# Design review: a minibinder against an OmpR family regulator

The target was a DNA-binding response regulator of the OmpR family, from Actinomycetes.

Target sequence: MAAQRVLVAEDDPDIGLLIDFKLAQAGLDVITVADGAVVLDRARATEPDLFLLDVHLPGRSGLELCADLRQDPITRDKPIMLLSGGAHQWEIDEGLAAGANEYLVKPFSPAKLLEHVQNLLSAP

Starting minibinder: SKREFLEKISNFLESKFEKMSKEERKNLLKKIAENAEIKNEFLKDLAKLFVKKMEKEGIKISKEDIKDFTRLAKKFIEVFPQ

Structure prediction before any mutation:
Amino acid sequence: MAAQRVLVAEDDPDIGLLIDFKLAQAGLDVITVADGAVVLDRARATEPDLFLLDVHLPGRSGLELCADLRQDPITRDKPIMLLSGGAHQWEIDEGLAAGANEYLVKPFSPAKLLEHVQNLLSAP
Amino acid sequence: SKREFLEKISNFLESKFEKMSKEERKNLLKKIAENAEIKNEFLKDLAKLFVKKMEKEGIKISKEDIKDFTRLAKKFIEVFPQ
């Protein structure tokens, strides 16, 4: 059976690497991109099972990416998790309204990140 | 390999914070956010502990390796350890 695939959009290469290590240790196939503008094309090429998007990205924000992914037939049914420093309820509501399944507020533990990712991947 | 080494850093950092209570982590992160000197000393102390651990594993740590450790530790502290 092939490993489930997660596309991580994070512009800080060190943060992306730390996320990669945690998810890969759980057996996930991790793809990282730093530029929001390439996410949709990369998603079409690699067909990830889950998207992990920082809200604040160069090129195209995580909120804009939610809308893009929900419109594309390849990706519109895939789970999307947003990462953000914004913890106000209106910010969370905005992310969910844009199409995200979950919104995780920074800072977060690596164990919590993995737990949320695994829950989304196991949902019908 | 370089990826394996960076992963050792990540595992070390996660282990250090997992062993702390929620209250200990909260208090540490608050002090670090409020005072750059405290943050720098904490990062230096973590690096010393990491070097000792790697030496016990038979791994020599270069000056560049310490720079990698410090860089990743700084980002880990900013984003993860709650």
């Amino acid at each position: 059976m092939a490993a489930q695939r997660v596309l991580v959009a994070e512009d800080d290469p060190d943060i992306g690497l730390l996320i990669d290590f945690k998810l890969a240790q759980a057996g996930l196939d991790v793809i990282t991109v730093a530029d929001g503008a390439v996410v949709l094309d990369r998603a079409r090429a690699t067909e990830p099972d889950l998207f992990l998007l920082d809200v604040h990205l160069p090129g195209r924000s995580g909120l804009e990416l939610c809308a893009d992914l929900r419109q594309d037939p390849i990706t519109r049914d895939k789970p999307i998790m947003l990462l953000s420093g914004g913890a106000h309820q209106w910010e969370i509501d905005e992310g969910l309204a844009a199409g995200a399944n979950e919104y995780l507020v920074k800072p977060f533990s690596p164990a919590k990140l993995l737990e949320h990712v695994q829950n989304l991947l196991s949902a019908p | 390999s370089k990826r394996e080494f960076l992963e050792k850093i990540s595992n070390f950092l996660e282990s250090k914070f997992e062993k702390m209570s929620k209250e200990e982590r909260k208090n540490l992160l608050k002090k670090i956010a409020e005072n750059a000197e405290i943050k720098n000393e904490f990062l230096k102390d973590l690096a010393k502990l990491f070097v000792k651990k790697m030496e016990k594993e038979g791994i020599k740590i270069s000056k560049e390796d310490i720079k990698d450790f410090t860089r990743l530790a700084k980002k880990f502290i900013e984003v993860f350890p709650q």

All structures and outcomes described here were computed from predictions of the binding interface, and none was measured.

## Step 1: S10F

S10F was flagged as a tighter predicted binder than the starting design. On the binder's first helix, the small serine had touched only target F21. Phenylalanine kept that contact and also reached target L18, K22 and P110, although binder F76 lost its contact with L18. The ring probably covered a largely nonpolar patch that serine had left open. This variant became the current lead.

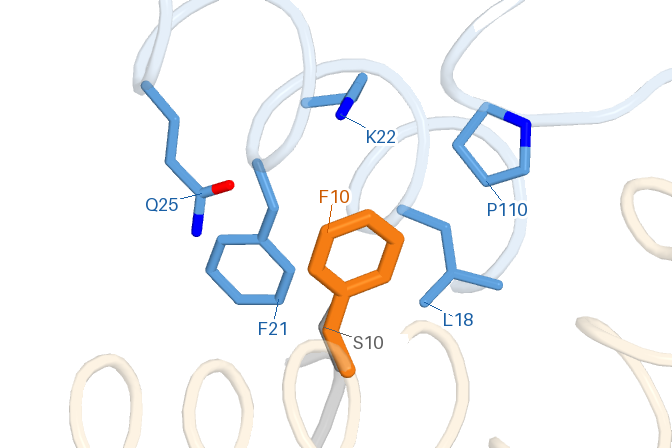
Binder S10F, with the old side chain in gray, the new one in orange, and target L18, F21, K22, Q25 and P110 in blue. Throughout, dashed lines are the polar contacts of just the one model drawn; the text counts only contacts that most of the models share.

## Step 2: E7R and R71K

With E7R and R71K installed, the binder was predicted to be far inferior to the current lead. Binder E7, on helix 1, had rested against target F21 and hydrogen-bonded to target Q25, and arginine kept only the F21 contact. On helix 4, K71 preserved the salt bridge to target D14. The lost hydrogen bond was a plausible cost, but the replacements were not separated, and neither was kept.

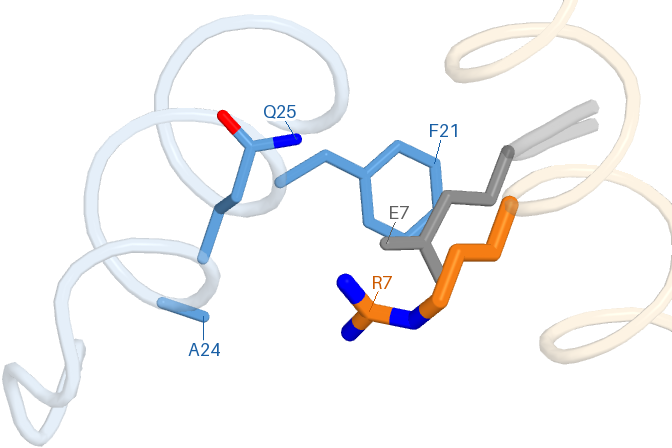
Binder E7R beside target F21, A24 and Q25.

## Step 3: E7K and F10S

As a variant of the current lead, E7K with F10S was a much weaker binder in prediction. Lysine lost the hydrogen bond to target Q25, while the return to serine gave up packing on target L18, K22 and P110. Binder L72 and F76 regained contact with L18, apparently without making up the difference. The lead kept E7 and F10.

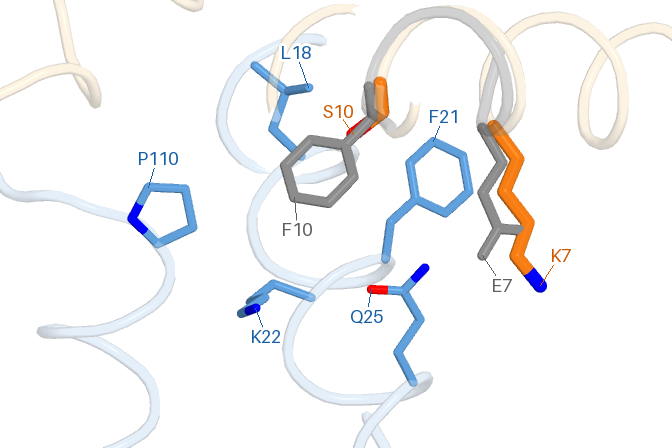
Binder F10S and E7K with target L18, F21, K22, Q25 and P110.

## Step 4: F10W and L72Y

F10W with L72Y was flagged for far looser predicted binding than the current lead. Binder F10 had lain against the patch around target L18 and F21, and binder L72, on helix 4, against target D14. The variant could not be placed reliably, so its contacts were unknown. Enlarging both side chains may have crowded the interface, and the pair was dropped.

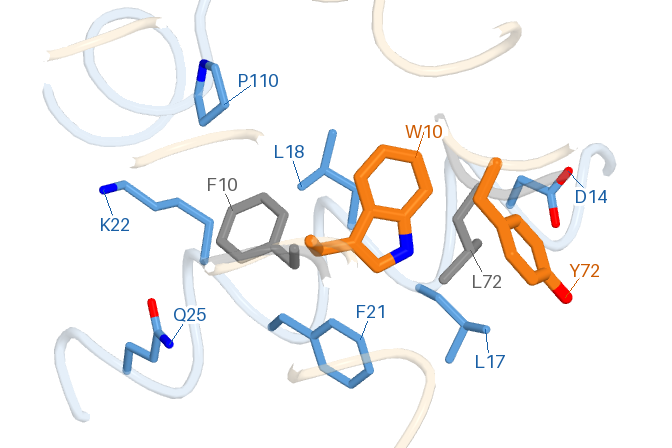
Binder F10W and L72Y among target D14, L17, L18, F21, K22, Q25 and P110.

## Step 5: E7D and F10T

Once E7D and F10T were in place, the design was expected to bind much less well than the current lead, and its position on the target was uncertain. Aspartate retained the charge of binder E7 but had less reach toward target Q25, while threonine removed the ring that had met target L18 and F21. Either could have mattered, and neither was carried forward.

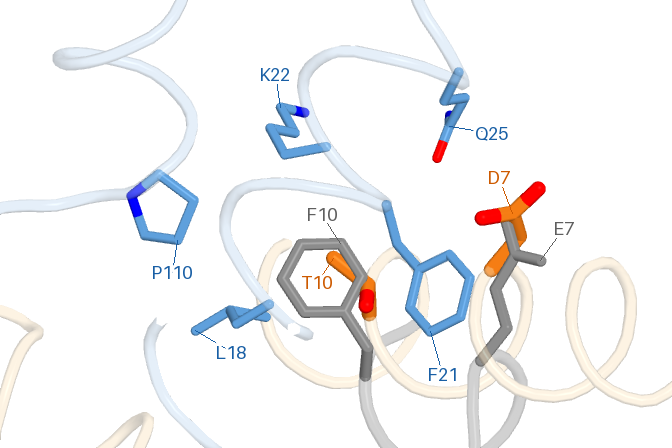
Binder F10T and E7D near target L18, F21, K22, Q25 and P110.

## Step 6: E7F and E78F

The variant carrying E7F and E78F was modelled as a far weaker binder than the current lead. Binder F7 touched target F21 and Q25 but could not supply glutamate's hydrogen bond. Position 78, on helix 4, only grazed target P107 before and after, so its new ring probably buried little surface. Binder E14 and K75 also lost packing on target P110 and D12, respectively. Both replacements were discarded.

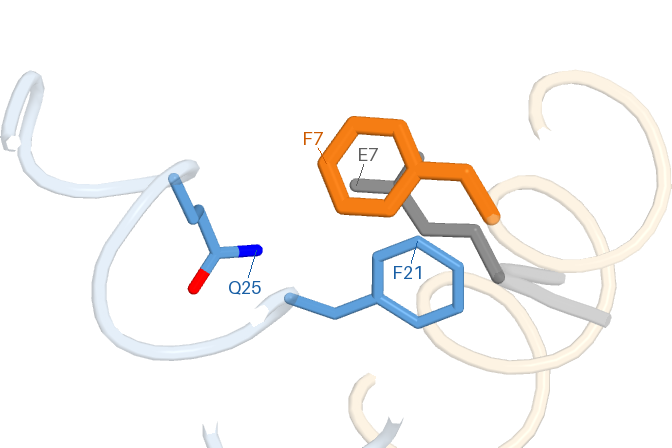
Binder E7F next to target F21 and Q25.

## Step 7: E7D and E14K

E7D with E14K registered as much looser than the current lead in prediction, with no dependable bound arrangement. Binder E14, on helix 1, had formed a salt bridge with target K22 and touched target P110. Lysine there may have repelled K22, although the shortened side chain at binder position 7 prevented a clean attribution. The lead was unchanged.

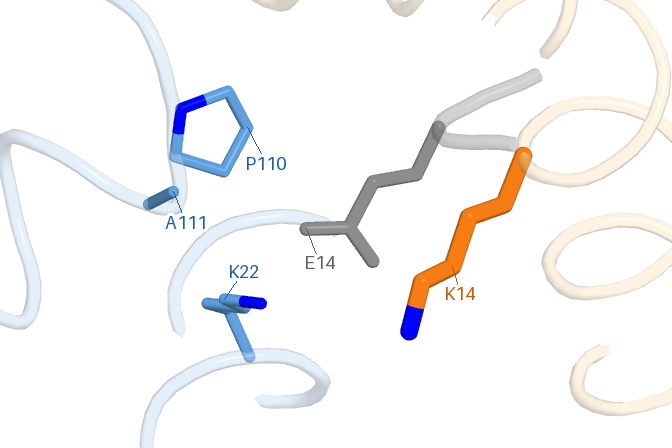
Binder E14K with target K22, P110 and A111.

## Step 8: E7W

With E7W installed, the computed binding was inferior to that of the current lead, though by less than in the preceding steps. Tryptophan spread across target F21, A24 and Q25 but gave up the hydrogen bond to Q25. Binder N11 lost its own bond to Q25, while binder E14 gained one.

Binder E14 and F76 also lost contact with target P110, as F76 picked up target L18 and binder L72 picked up target L17. The wider packing seemingly did not repay this rearrangement, and E7 stayed.

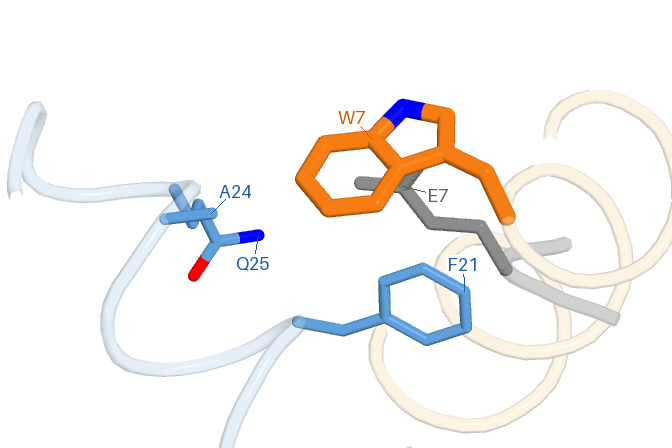
Binder E7W alongside target F21, A24 and Q25.

## Step 9: E14I and F80Q

As a variant of the current lead, E14I with F80Q was predicted to be a far weaker binder, and it had no reliable placement. Isoleucine removed the charge that had paired with target K22. Binder F80, on helix 4, had nestled against target L18, I19, F108 and P110, a nonpolar surface likely to suit glutamine poorly. Both were credible causes, and neither replacement was retained.

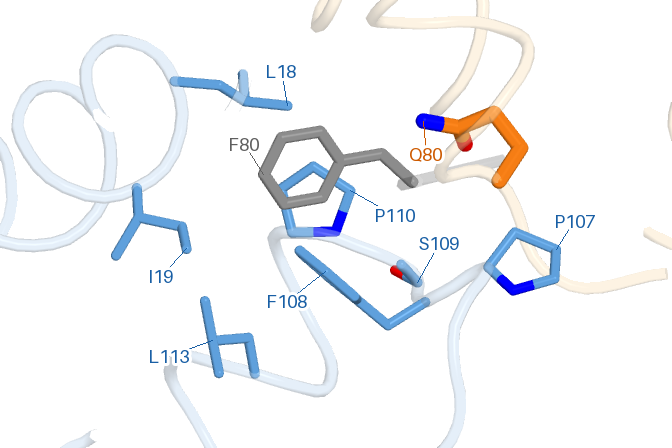
Binder F80Q among target L18, I19, P107, F108, S109, P110 and L113.

## Step 10: F10R and E14D

F10R with E14D was flagged as far looser in predicted binding than the current lead, and no trustworthy complex emerged. Arginine put a charge where binder F10 had met target L18, F21, K22 and P110. Aspartate shortened the side chain that had bridged to K22. This step could not apportion the loss, and the pair was set aside.

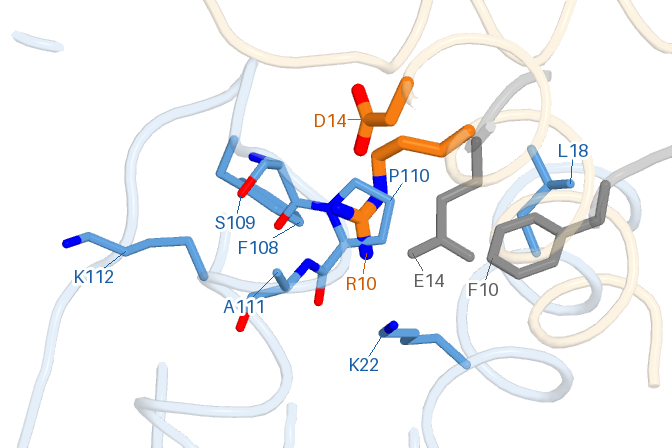
Binder F10R and E14D laid onto the earlier design's pose, with target L18, K22, F108, S109, P110, A111 and K112.

## Step 11: L72N

With L72N alone, the design was expected to be a much poorer binder than the current lead, and its binding geometry was unresolved. In the lead, binder L72 had touched only target D14, which hardly explained so large a loss. Leucine may also have supported helix 4 or the binder's core, roles that suit the polar asparagine poorly. L72 was kept.

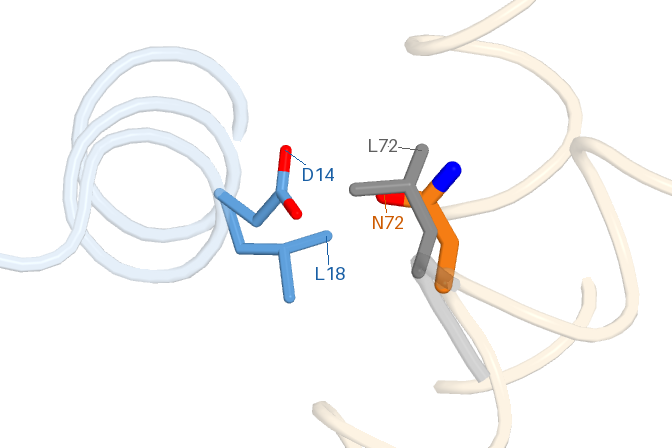
Binder L72N beside target D14 and L18.

## Step 12: Y6 for L6 and L79 for V79 (L6Y and V79L)

The variant combining L6Y and V79L was a stronger predicted binder than the current lead. On helix 1, tyrosine touched target L17 and F21, as leucine had. On helix 4, L79 retained valine's packing on target I15 and F108 and its backbone hydrogen bond with F108, and extended to target I19 and K106. Binder P81 gained contact with target P107, while binder E14 lost target P110.

Leucine's longer reach offered the most visible explanation, but tyrosine could also have contributed. Both replacements entered the current lead alongside S10F.

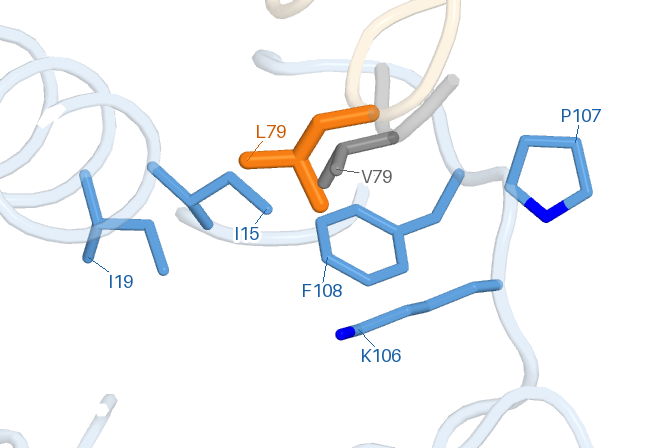
Binder V79L with target I15, I19, K106, P107 and F108.

## Step 13: F10I

F10I came out far looser than the current lead in prediction and could not be positioned with confidence. In this lead, binder F10 touched target L18, F21, K22 and Q25. Nonpolar character alone was apparently insufficient. Because the smaller serine had allowed a defined complex in earlier designs, isoleucine's branched shape may have mattered as well as the missing ring. F10 remained.

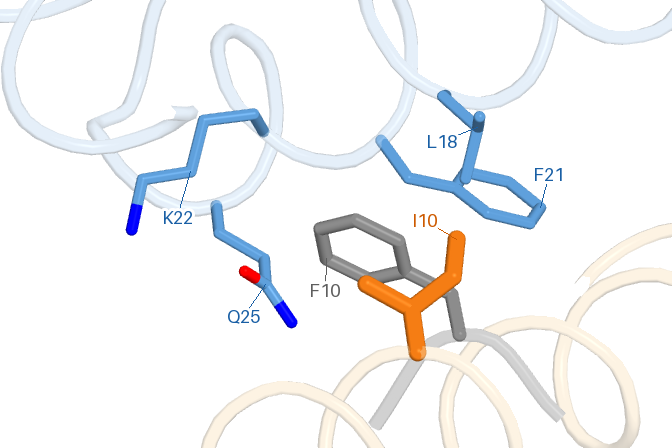
Binder F10I near target L18, F21, K22 and Q25.

## Step 14: Y6W and R71K

With Y6W and R71K installed, the binder was computed to be far inferior to the current lead. Binder W6 still met target L17 and F21, and binder K71 still formed the salt bridge to target D14. Binder K75 lost target I15, while binder F80 gained target S109. These modest shifts did not explain the size of the loss, and neither replacement was adopted.

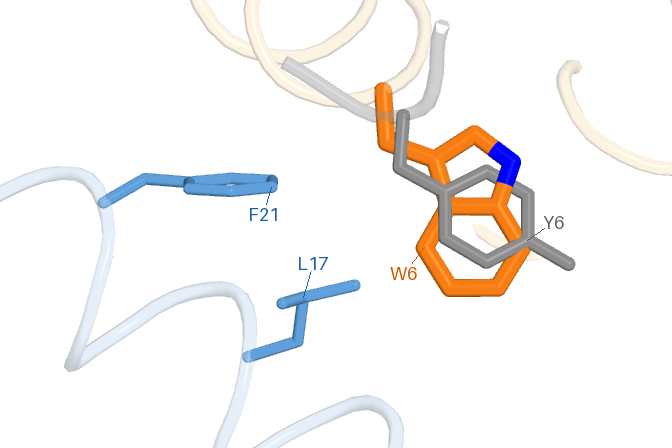
Binder Y6W next to target L17 and F21.

## Step 15: E7K and P81K

As a variant of the current lead, E7K with P81K was modelled as a much weaker binder. In the binder's terminal loop, K81 touched target P107 as proline had. Binder K7 kept target F21 but lost the hydrogen bond to target Q25, and binder F10 also lost Q25. New contacts from binder E14 to Q25 and binder F76 to target L18 apparently did not compensate. The result fitted a preference for E7 without isolating it, and the lead stood.

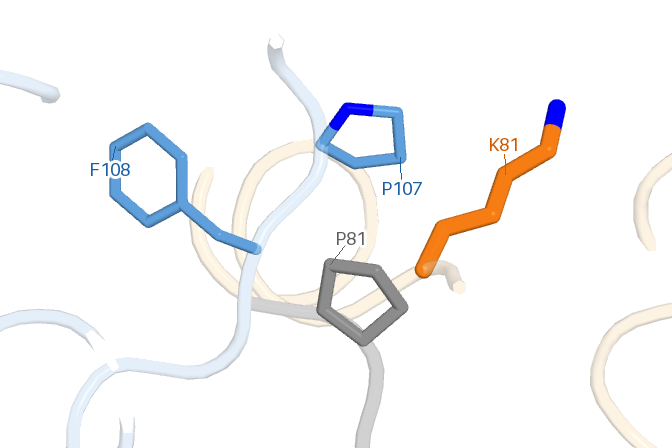
Binder P81K beside target P107 and F108.

## Step 16: F10R

F10R on its own was flagged for much looser predicted binding than the current lead, with no credible placement on the target. Arginine was thus sufficient for a large loss without the E14D of step 10. Its charge probably sat poorly against the nonpolar target L18 and F21 and the positive target K22, all of which phenylalanine had touched. It was not kept.

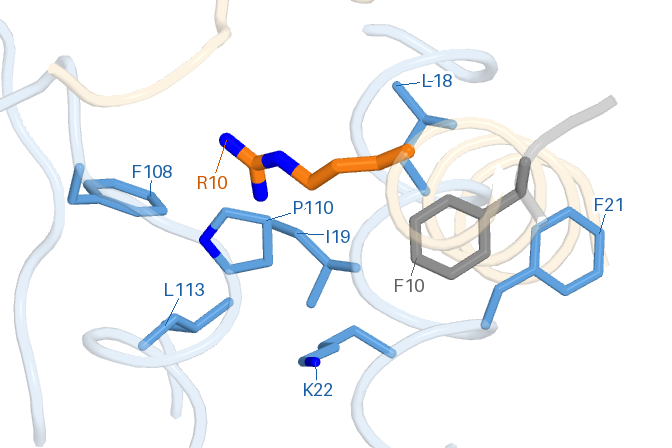
Binder F10R laid onto the earlier design's pose, with target L18, I19, F21, K22, F108, P110 and L113.

## Step 17: F10L and L79H

After F10L and L79H were introduced, the design was expected to be far inferior to the current lead, and its contacts could not be assigned reliably. Leucine lacked the flat ring that had met target F21. Histidine brought a polar ring to where binder L79 had lain against target I15, I19 and F108. Either change could have disrupted packing, and both were dropped.

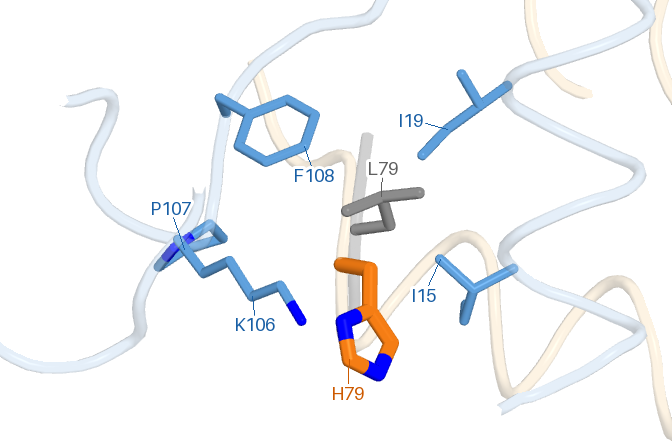
Binder L79H among target I15, I19, K106, P107 and F108.

## Step 18: A33K and P81G

The variant with A33K and P81G was predicted to be a far stronger binder than the current lead. Position 33, on helix 2, had no consistent target contact with either side chain. Binder P81 had rested on target P107, which glycine only brushed. Elsewhere, binder L72 and F76 gained packing on target L18, and binder F80 gained target S109 while losing target I19.

Glycine's flexibility may have let helix 4 settle differently, or lysine may have acted through the binder's fold or charge. The contacts did not decide between these readings. Both replacements joined the current lead.

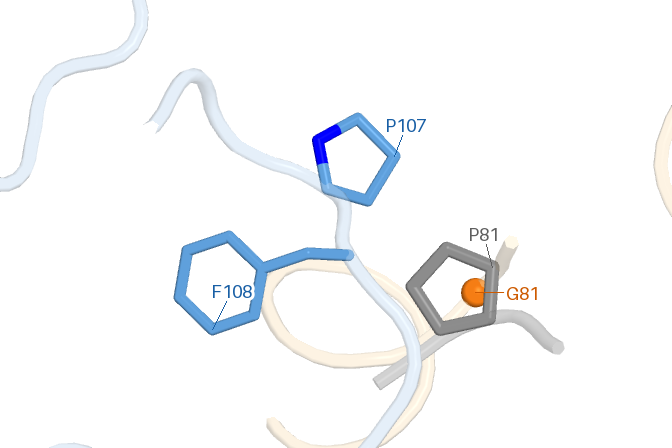
Binder P81G with target P107 and F108.

## Step 19: E7K and F10K

E7K with F10K was flagged as far looser than the current lead in prediction, and the model gave no dependable complex. The pair removed both the glutamate that had bonded to target Q25 and the ring that had covered target L18 and F21. Added positive charge near target K22 may have compounded the loss. Neither replacement was carried forward.

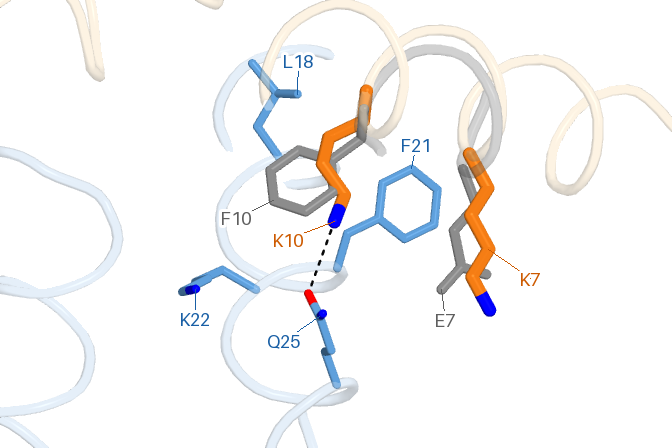
Binder F10K and E7K near target L18, F21, K22 and Q25.

## The design with L6Y, S10F, A33K, V79L and P81G

The best design overall was the lead from step 18. It was predicted to bind far better than the starting design, and its interface was modelled with confidence.

Final sequence: SKREFYEKIFNFLESKFEKMSKEERKNLLKKIKENAEIKNEFLKDLAKLFVKKMEKEGIKISKEDIKDFTRLAKKFIELFGQ

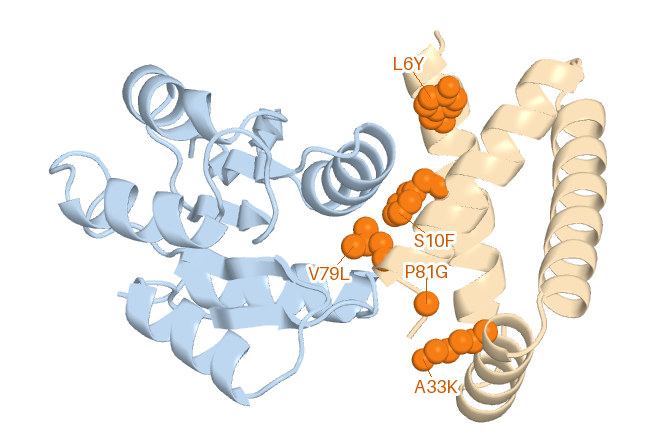
The whole final complex, with the target in pale blue, the binder in pale orange, and side chains that differ from the start as orange spheres.

## What the predictions favored

Binder helices 1 and 4 carried the interface. On helix 1, the predictions favored phenylalanine at position 10, against target L18, F21, K22 and Q25, and this was the only gain traced to a single replacement. Binder Y6 covered target L17 and F21. Around these rings, binder E7 and N11 hydrogen-bonded to target Q25, and binder R3 and E14 formed salt bridges with target D20 and K22, respectively.

On helix 4, the favored design placed nonpolar L72, F76 and F80 against target L18, with F80 extending to target F108, P110 and L113. Binder L79 reached target I15 and I19 and made a backbone hydrogen bond with F108. The positive binder residues R71 and K75 paired with target D14 and D12, respectively. Binder R3, N11, K75 and F76 were never varied, so their roles rested on contacts alone. Y6 with L79, and K33 with G81, were supported only as pairs.

The predictions disfavored isoleucine or arginine at binder position 10, asparagine at 72 and, less strongly, tryptophan at 7. Every variant that replaced binder E7, E14, R71 or F80 fared worse, as did the one with histidine at 79, although nearly all carried a second replacement. Overall, they favored a well-fitted aromatic and aliphatic center over target I15, L18 and F21, with its surrounding hydrogen bonds and complementary charges left intact.